Client: This site mixes charged side chains with exposed hydrophobic ones, across helix and loops. How does a binder make up for the water it displaces from both? The target is the glycine cleavage system transcriptional activator from Gammaproteobacteria.

Target sequence: MLPPLRALVAFEAVARLGSIGAAARELCVTQAAVSQQLKSLETFFDTTLFERSSKGVRLTSAAQQYQPIVSGSLAHLKLQTQILFGEKETDVLSLRVNHTFCHNWLLPRLASFYQKYPFIRLDIQLVDWPSTTPCQNVDIELTNGKVESEDTHFERLFQEHWQLVCSPEFKERYQEQLDAHDFASLPTVQVKGYRENWLQWLSHNQFEMSLPQVQLEISNSLHALEAVKQGVGVLLVRSLAVTELLKKGEVVLASDAFMPAESAHYLITKHSRSAKVNFFCDWLYHQIESAEPE

Starting 75-residue minibinder: MKYILDNEDAENELYSLIKVYLKLKEEYDKTGKNAERLEKAERLLREFLKKNGFDPDFTVEELKEALKEMDRYEY

Structure prediction before any mutation:
């Protein structure tokens, strides 16, 4: 037994926007019409879904549990309507994405996103570091750090660690130094900008705190890894950046030692997510769950 | 702010030096072990401070406060 669709639409809009006035504007109806629909829904269920507060409306416990169900069901209807009957303007979803994460993780998986959401066009801006004004002029940020803002929601996507990598040929050449933990004599490739570095990694693993020589300093991990593949040096790198290269054998672990990262890779959005943002995030979560780290 | 630096690379280096020193100091205070590693970390931190025009002498409390001020961002 289902309540009227109009009441569910009003419920979803008020729950998402936090205000009857905002919902009325979005739905192009009066506030009285929205209030009537909410009251109708509460009468249908014989329970309260919203409480008045000095800051607007607040969801009851029942409404908090019901909201994702209604929101998901309406989103699926909207999705199928767009697939079957929509040929209108393509929804553009704008992203700011860390350069290395995009290349090594996102792009390899992106075909499956388009299979599920063919009406969404992605517009990706590549960056090395997070914006100081997160989510300004983009819908989503996928970056290797965060700048906290009251206007944004952020979520840690991966637990990462720092590990030492090199080419297979480099490892053969420097096997004795690597086995002896003699890192100070090795040429390194280093990525600029991280607060976590060689000193912390050496200290964490109780190695001699003599810093290695810098052969190449470069501003992002993707190009640093290319230099590593060519045998320029060893690289201390975050795990997500190198997972696929390790699987393919293009680089190898230069040490069994690692250090858990305090920094992380984040999903950053505005608190109020549009349907297209939710579609991408749901796809992203599914990809993360399917790619379980080994 | 006790340690005002004019570039991000130097600030990141200081952050790392303080983190390593404080961790080793805590371990030493608890166990009495690894005195050589603590001494090395202290020397590296003092050299950095002196090189950058700061008083090379510090207290644990001053370093903890400096980290607290730096932890407003995560990179």
């Amino acid at each position: 037994m289902l309540p009227p669709l109009r009441a569910l639409v009003a419920f979803e809009a008020v729950a998402r926007l936090g205000s009857i006035g905002a919902a009325a504007r979005e739905l192009c109806v009066t506030q009285a019409a929205v209030s009537q629909q909410l009251k109708s829904l509460e009468t249908f269920f014989d329970t309260t879904l919203f409480e008045r507060s000095s800051k607007g409306v607040r969801l009851t416990s029942a409404a908090q549990q019901y909201q994702p169900i209604v929101s998901g069901s309406l989103a699926h209807l909207k999705l199928q309507t767009q697939i079957l009957f929509g040929e209108k303007e393509t929804d553009v979803l704008s992203l700011r994405v860390n350069h290395t994460f995009c290349h090594n993780w996102l792009l390899p998986r992106l075909a499956s996103f388009y299979q599920k959401y063919p009406f969404i066009r992605l517009d990706i801006q590549l960056v090395d570091w997070p914006s100081t004004t997160p989510c300004q002029n983009v819908d989503i940020e996928l970056t290797n750090g965060k700048v906290e803002s009251e206007d944004t929601h952020f979520e840690r996507l991966f637990q990462e660690h720092w590990q030492l990598v090199c080419s297979p040929e480099f490892k053969e050449r420097y096997q004795e130094q690597l086995d002896a933990h003699d890192f100070a004599s090795l040429p390194t490739v280093q990525v600029k900008g991280y607060r976590e570095n060689w000193l912390q990694w050496l200290s964490h693993n109780q190695f001699e705190m003599s810093l290695p020589q810098v052969q190449l300093e470069i501003s992002n991990s993707l190009h640093a890894l290319e230099a590593v593949k060519q045998g320029v040096g060893v690289l201390l790198v975050r795990s997500l950046a190198v997972t696929e290269l390790l699987k393919k054998g293009e680089v190898v672990l230069a040490s069994d030692a690692f250090m858990p990262a305090e920094s992380a890779h984040y999903l950053i959005t505005k608190h109020s997510r549009s349907a297209k943002v939710n579609f991408f995030c749901d796809w992203l979560y599914h990809q993360i769950e399917s790619a379980e780290p080994e | 702010m006790k340690y005002i630096l004019d570039n991000e690379d130097a600030e990141n280096e200081l952050y790392s030096l303080i983190k390593v020193y404080l961790k080793l100091k805590e371990e030493y205070d608890k166990t009495g072990k690894n005195a050589e590693r603590l001494e090395k970390a202290e020397r590296l931190l003092r050299e950095f401070l002196k090189k950058n025009g700061f008083d090379p002498d510090f207290t644990v409390e001053e370093l903890k406060e400096a980290l607290k001020e730096m932890d407003r961002y995560e990179y």

Consultant: Every effect on binding described here comes from computation on modelled structures, not from experiment. Initially, binder helices 1 and 2 cover the target's L199 and M209, helix 1 also meets its charged K192, R195 and E262, and the binder's tail lies along target loops.

Client: Would the S16F, Y73L variant bind better or worse than the start?

Consultant: Far worse, by prediction. In helix 1, S16 hydrogen-bonds to target N197 and Q200, while the tail's Y73 rests on target V147. The variant has no reliable placement. Phenylalanine may crowd a small polar site, but either substitution could be responsible. The start remains the parent, the design we build on.

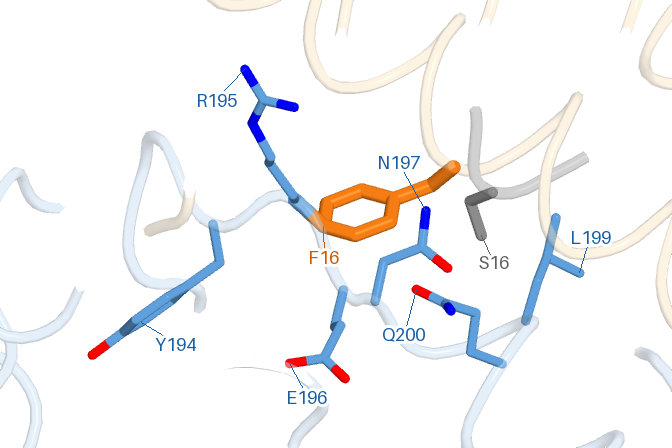
S16F is shown near target N197, L199 and Q200, with the old side chain gray, the new one orange and target residues blue. Only one of the repeated predictions is pictured each time, with dashes for its possible hydrogen bonds; the text goes by what most predictions agree on, which may be fewer bonds.

Client: Could Y75P give the binder a tighter hold?

Consultant: Yes, a tighter predicted hold. The terminal tyrosine lies against target W129 and P130, whereas proline makes no lasting contact here, so the contacts don't explain the gain. This variant becomes the parent.

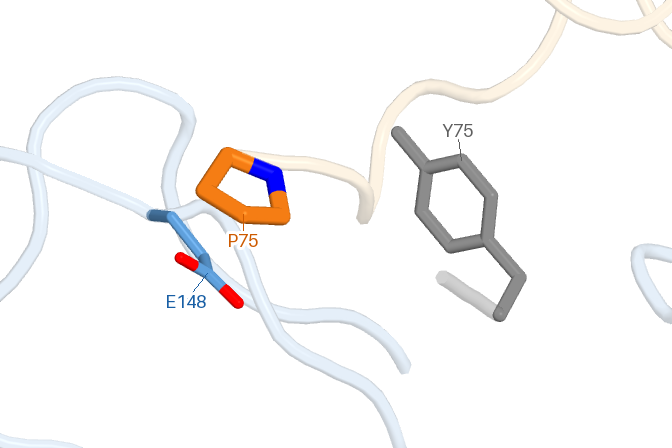
Y75P is shown near target E148, with the old binder overlaid on the new pose.

Client: Would D71R tighten or loosen the grip?

Consultant: Likely neither, as modelled. D71 in helix 3 only grazes target R195, while arginine forms a salt bridge with target E262. An exposed ion pair may barely repay the cost of shedding water. The parent stays.

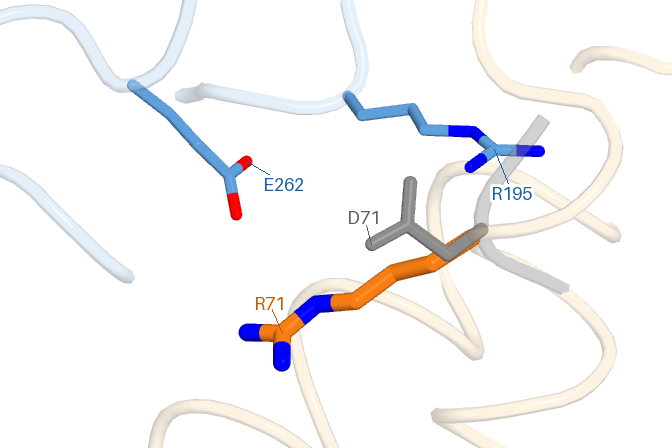
D71R is shown with target R195 and E262.

Client: Would N12D with L24V be worth keeping?

Consultant: No, predicted binding declines. Both sit in helix 1. N12 hydrogen-bonds to the target's G193 backbone and lies against its Y194 and R195. Aspartate gains a salt bridge to R195 but loses the G193 and Y194 contacts. The shorter valine gives up L24's contact with target M209 and just brushes target S203. Binder S16 also stops packing against target Q200. Neither substitution can be blamed alone.

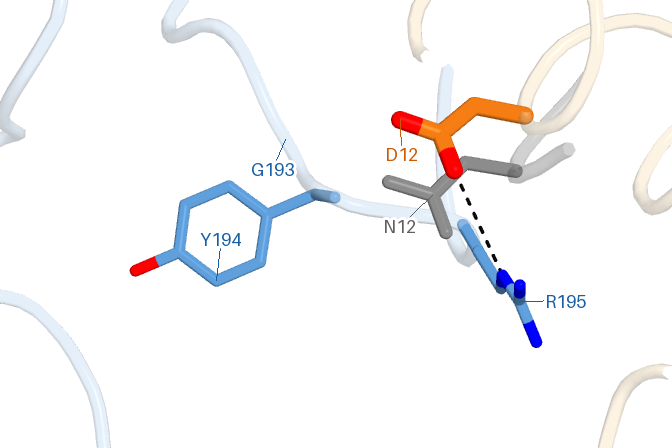
N12D is shown with target G193, Y194 and R195.

Client: Will L44M with R72K let the binder engage more strongly?

Consultant: Yes, more strongly in the prediction, and both carry forward. In this parent, L44 of helix 2 scarcely reaches target L199 and M209; flexible methionine settles against L199. Position 72 in helix 3 has no persistent contact either way. That suggests methionine matters more, without isolating it.

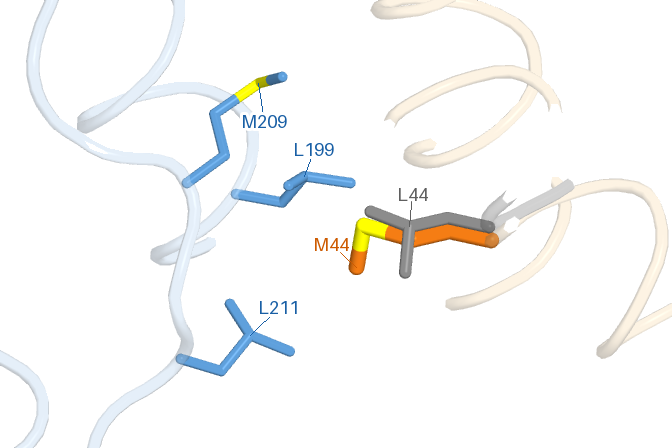
L44M is shown with target L199, M209 and L211.

Client: Would the K23E, P75Y variant bind better or worse than the parent?

Consultant: Worse, as computed. Helix 1 loses K23's faint contact with target H204. P75 now rests on target R195; tyrosine keeps that contact, adds target W129 and hydrogen-bonds through its backbone to target S263. Elsewhere, binder N12 gains a hydrogen bond to R195, but binder D9 approaches the like-charged target E217. The result fits the earlier preference for proline, though K23E may contribute.

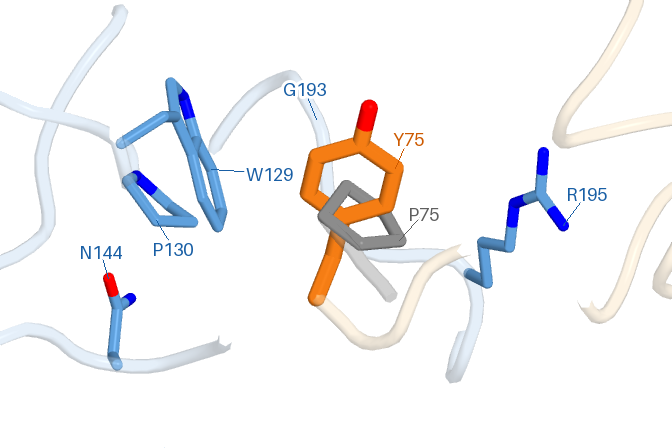
P75Y is shown with target W129, P130 and R195.

Client: Could E8D with E74Y give a tighter hold?

Consultant: No, the expected hold stays similar, so neither is kept. Position 8 in helix 1 has no stable contact with either acid in place. In the tail, tyrosine trades E74's hydrogen bond to target Y266 for packing against target R195, perhaps an even exchange.

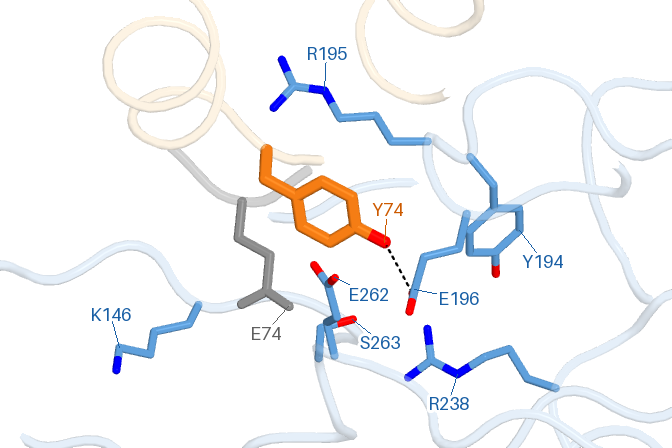
E74Y is shown with target K146, R195, E262 and S263.

Client: Would V20D tighten or loosen the grip?

Consultant: Loosen it greatly, the prediction says. V20 in helix 1 nestles among target L199, Q200 and S203, and with aspartate no dependable pose emerges. Burying a carboxylate without a positive partner is probably too costly.

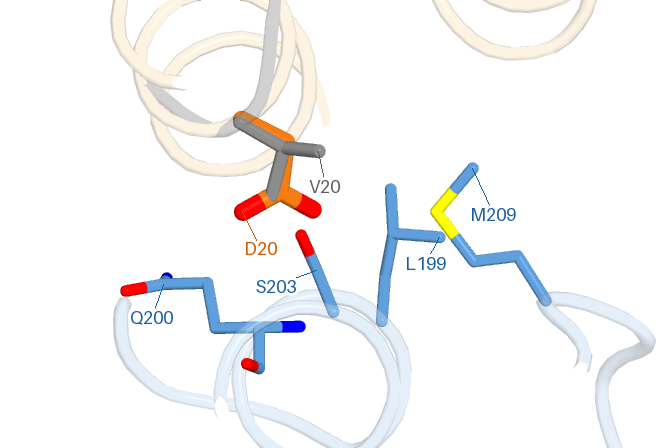
V20D is overlaid on the earlier design's pose beside target L199, Q200, S203 and M209.

Client: If R37K and A41Q were adopted, would they be worth keeping?

Consultant: No, computed binding declines sharply. In helix 2, R37 hydrogen-bonds to the target backbone at S203 and F207 and leans on its Q206 and M209. Lysine merely skims Q206 and F207. A41 grazes M209, and glutamine only grazes that and target L199. Binder N12, S16 and L24 lose packing too. Losing arginine's branched hydrogen-bond donor, adding bulk at 41, or both may unseat the helices.

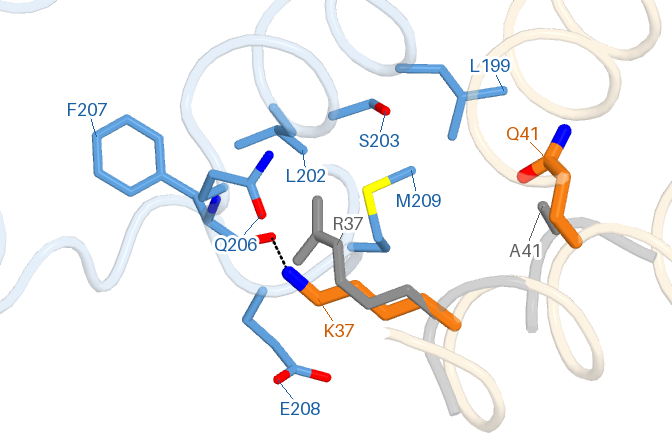
R37K and A41Q are shown with target L199, S203, Q206, F207 and M209.

Client: Will K50E let the binder engage more strongly?

Consultant: No, about as strongly, by prediction. Neither side chain at this helix 2 position keeps contact with the target, which may explain the tolerance for charge reversal, although binder D9 again nears target E217. The parent stays.

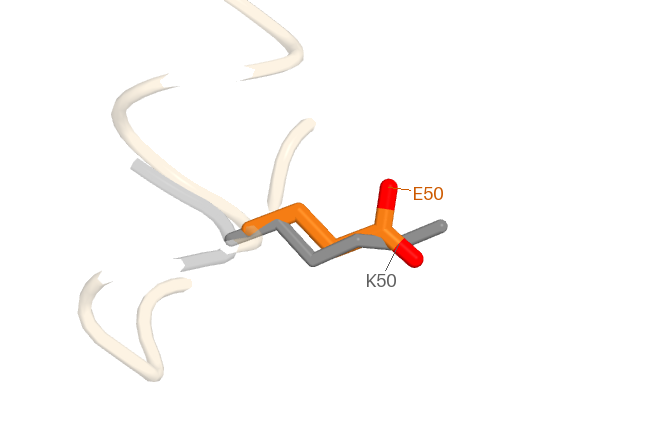
K50E is shown with no target residue close enough to draw.

Client: Would M44Q bind better or worse than the parent?

Consultant: Worse, as modelled. Glutamine hydrogen-bonds to the target's M209 backbone but gives up methionine's packing against target L199. The two are similar in length, so hydrophobic character seems to count here.

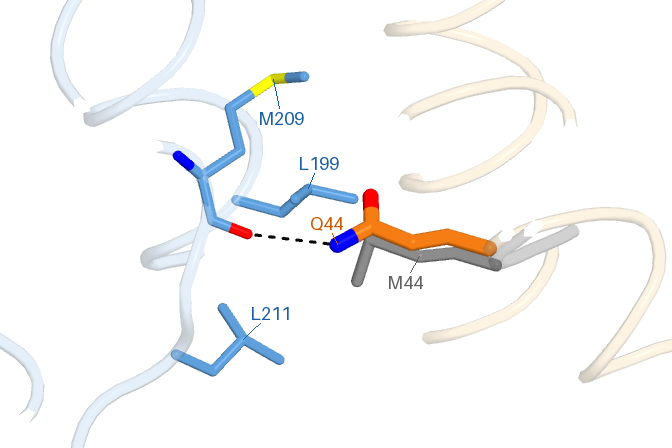
M44Q is shown with target L199, M209 and L211.

Client: Could Y15L give a tighter hold?

Consultant: No, a looser predicted hold. Both residues lie against target R195 from helix 1, so the contacts alone don't explain it. A flat aromatic ring plausibly suits arginine's charged group better than leucine does.

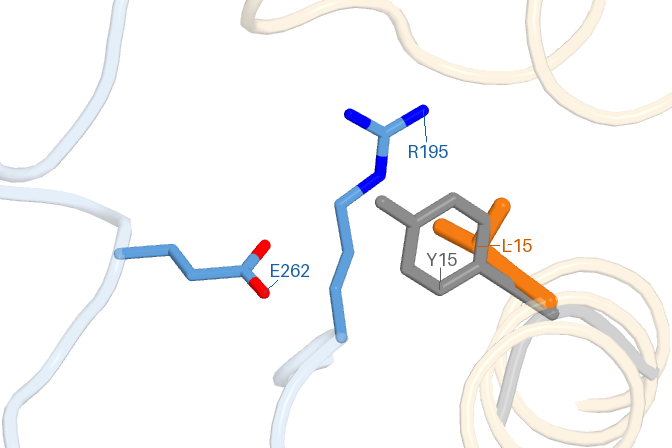
Y15L is shown with target R195 and E262.

Client: Would M70L tighten or loosen the grip?

Consultant: Neither is expected. This helix 3 residue hydrogen-bonds to target R195 through its backbone, which leucine preserves, probably explaining the tolerance. Binder N12 gains a hydrogen bond to R195 without evident benefit. M70 stays.

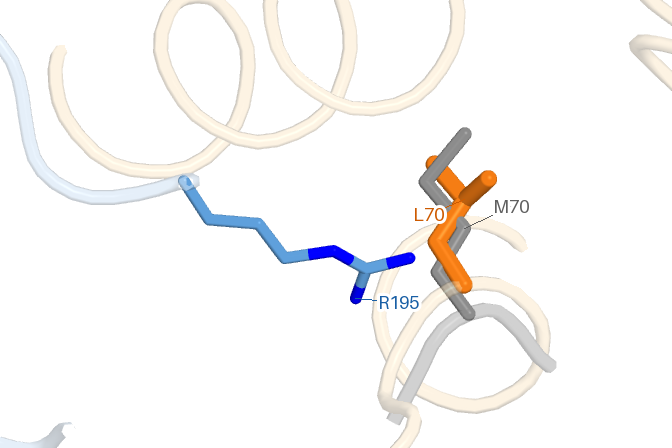
M70L is shown with target R195.

Client: Would D71R with E74L be worth keeping?

Consultant: Yes, predicted binding improves, and both are kept. Position 71 exchanges its salt bridge to target R195 in this parent for packing and a salt bridge with target E262. Leucine drops E74's hydrogen bond to target Y266 but fits against target K146, R195, E262 and S263, its backbone hydrogen-bonding to K146 and S263. Binder E11 and N12 gain polar bonds to R195, and binder Y15 to E262. D71R alone changes little in an earlier parent, so the gain probably needs leucine, alone or in combination.

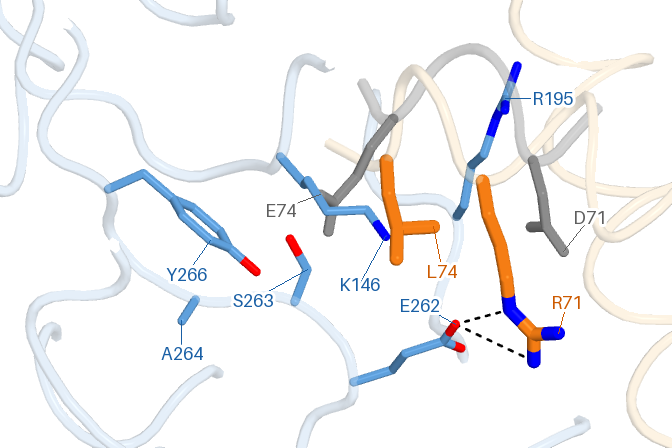
E74L and D71R are shown with target K146, R195, E262, S263 and Y266.

Client: Which design comes out best overall?

Consultant: That variant, which carries L44M, D71R, R72K, E74L and Y75P. It has a confidently modelled interface and is predicted to bind far better than the start.

Final sequence: MKYILDNEDAENELYSLIKVYLKLKEEYDKTGKNAERLEKAERMLREFLKKNGFDPDFTVEELKEALKEMRKYLP

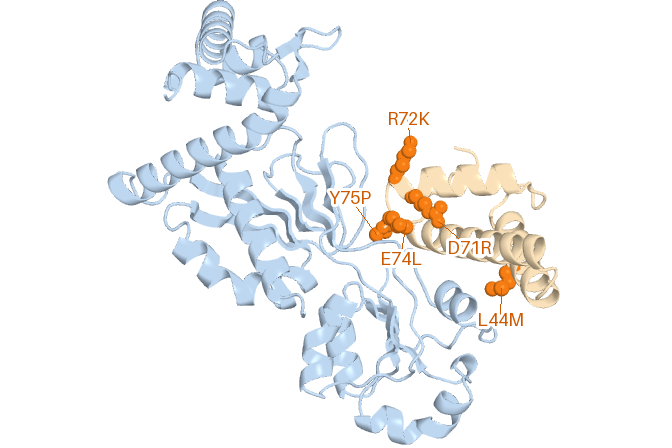
The final complex is shown with the target pale blue, the binder pale orange and side chains that differ from the start as orange spheres.

Client: So what does this target want from a binder?

Consultant: The predictions favor hydrophobic cover for target L199 and M209, supplied by binder L17, V20, L24 and M44, with the clearest evidence at 20 and 44. They also favor aromatic Y15 against target R195. Binder N12, S16 and R37 provide hydrogen bonds that look worth preserving, though each is changed only alongside another substitution. Near the binder's end, they favor R71 together with L74 beside target E262, and proline at 75.

They argue against an acid at 20, a polar amide at 44 and leucine at 15, and less certainly against bulk at 16 or 41. A new salt bridge or hydrogen bond is no assurance of better predicted binding, especially when it costs existing packing.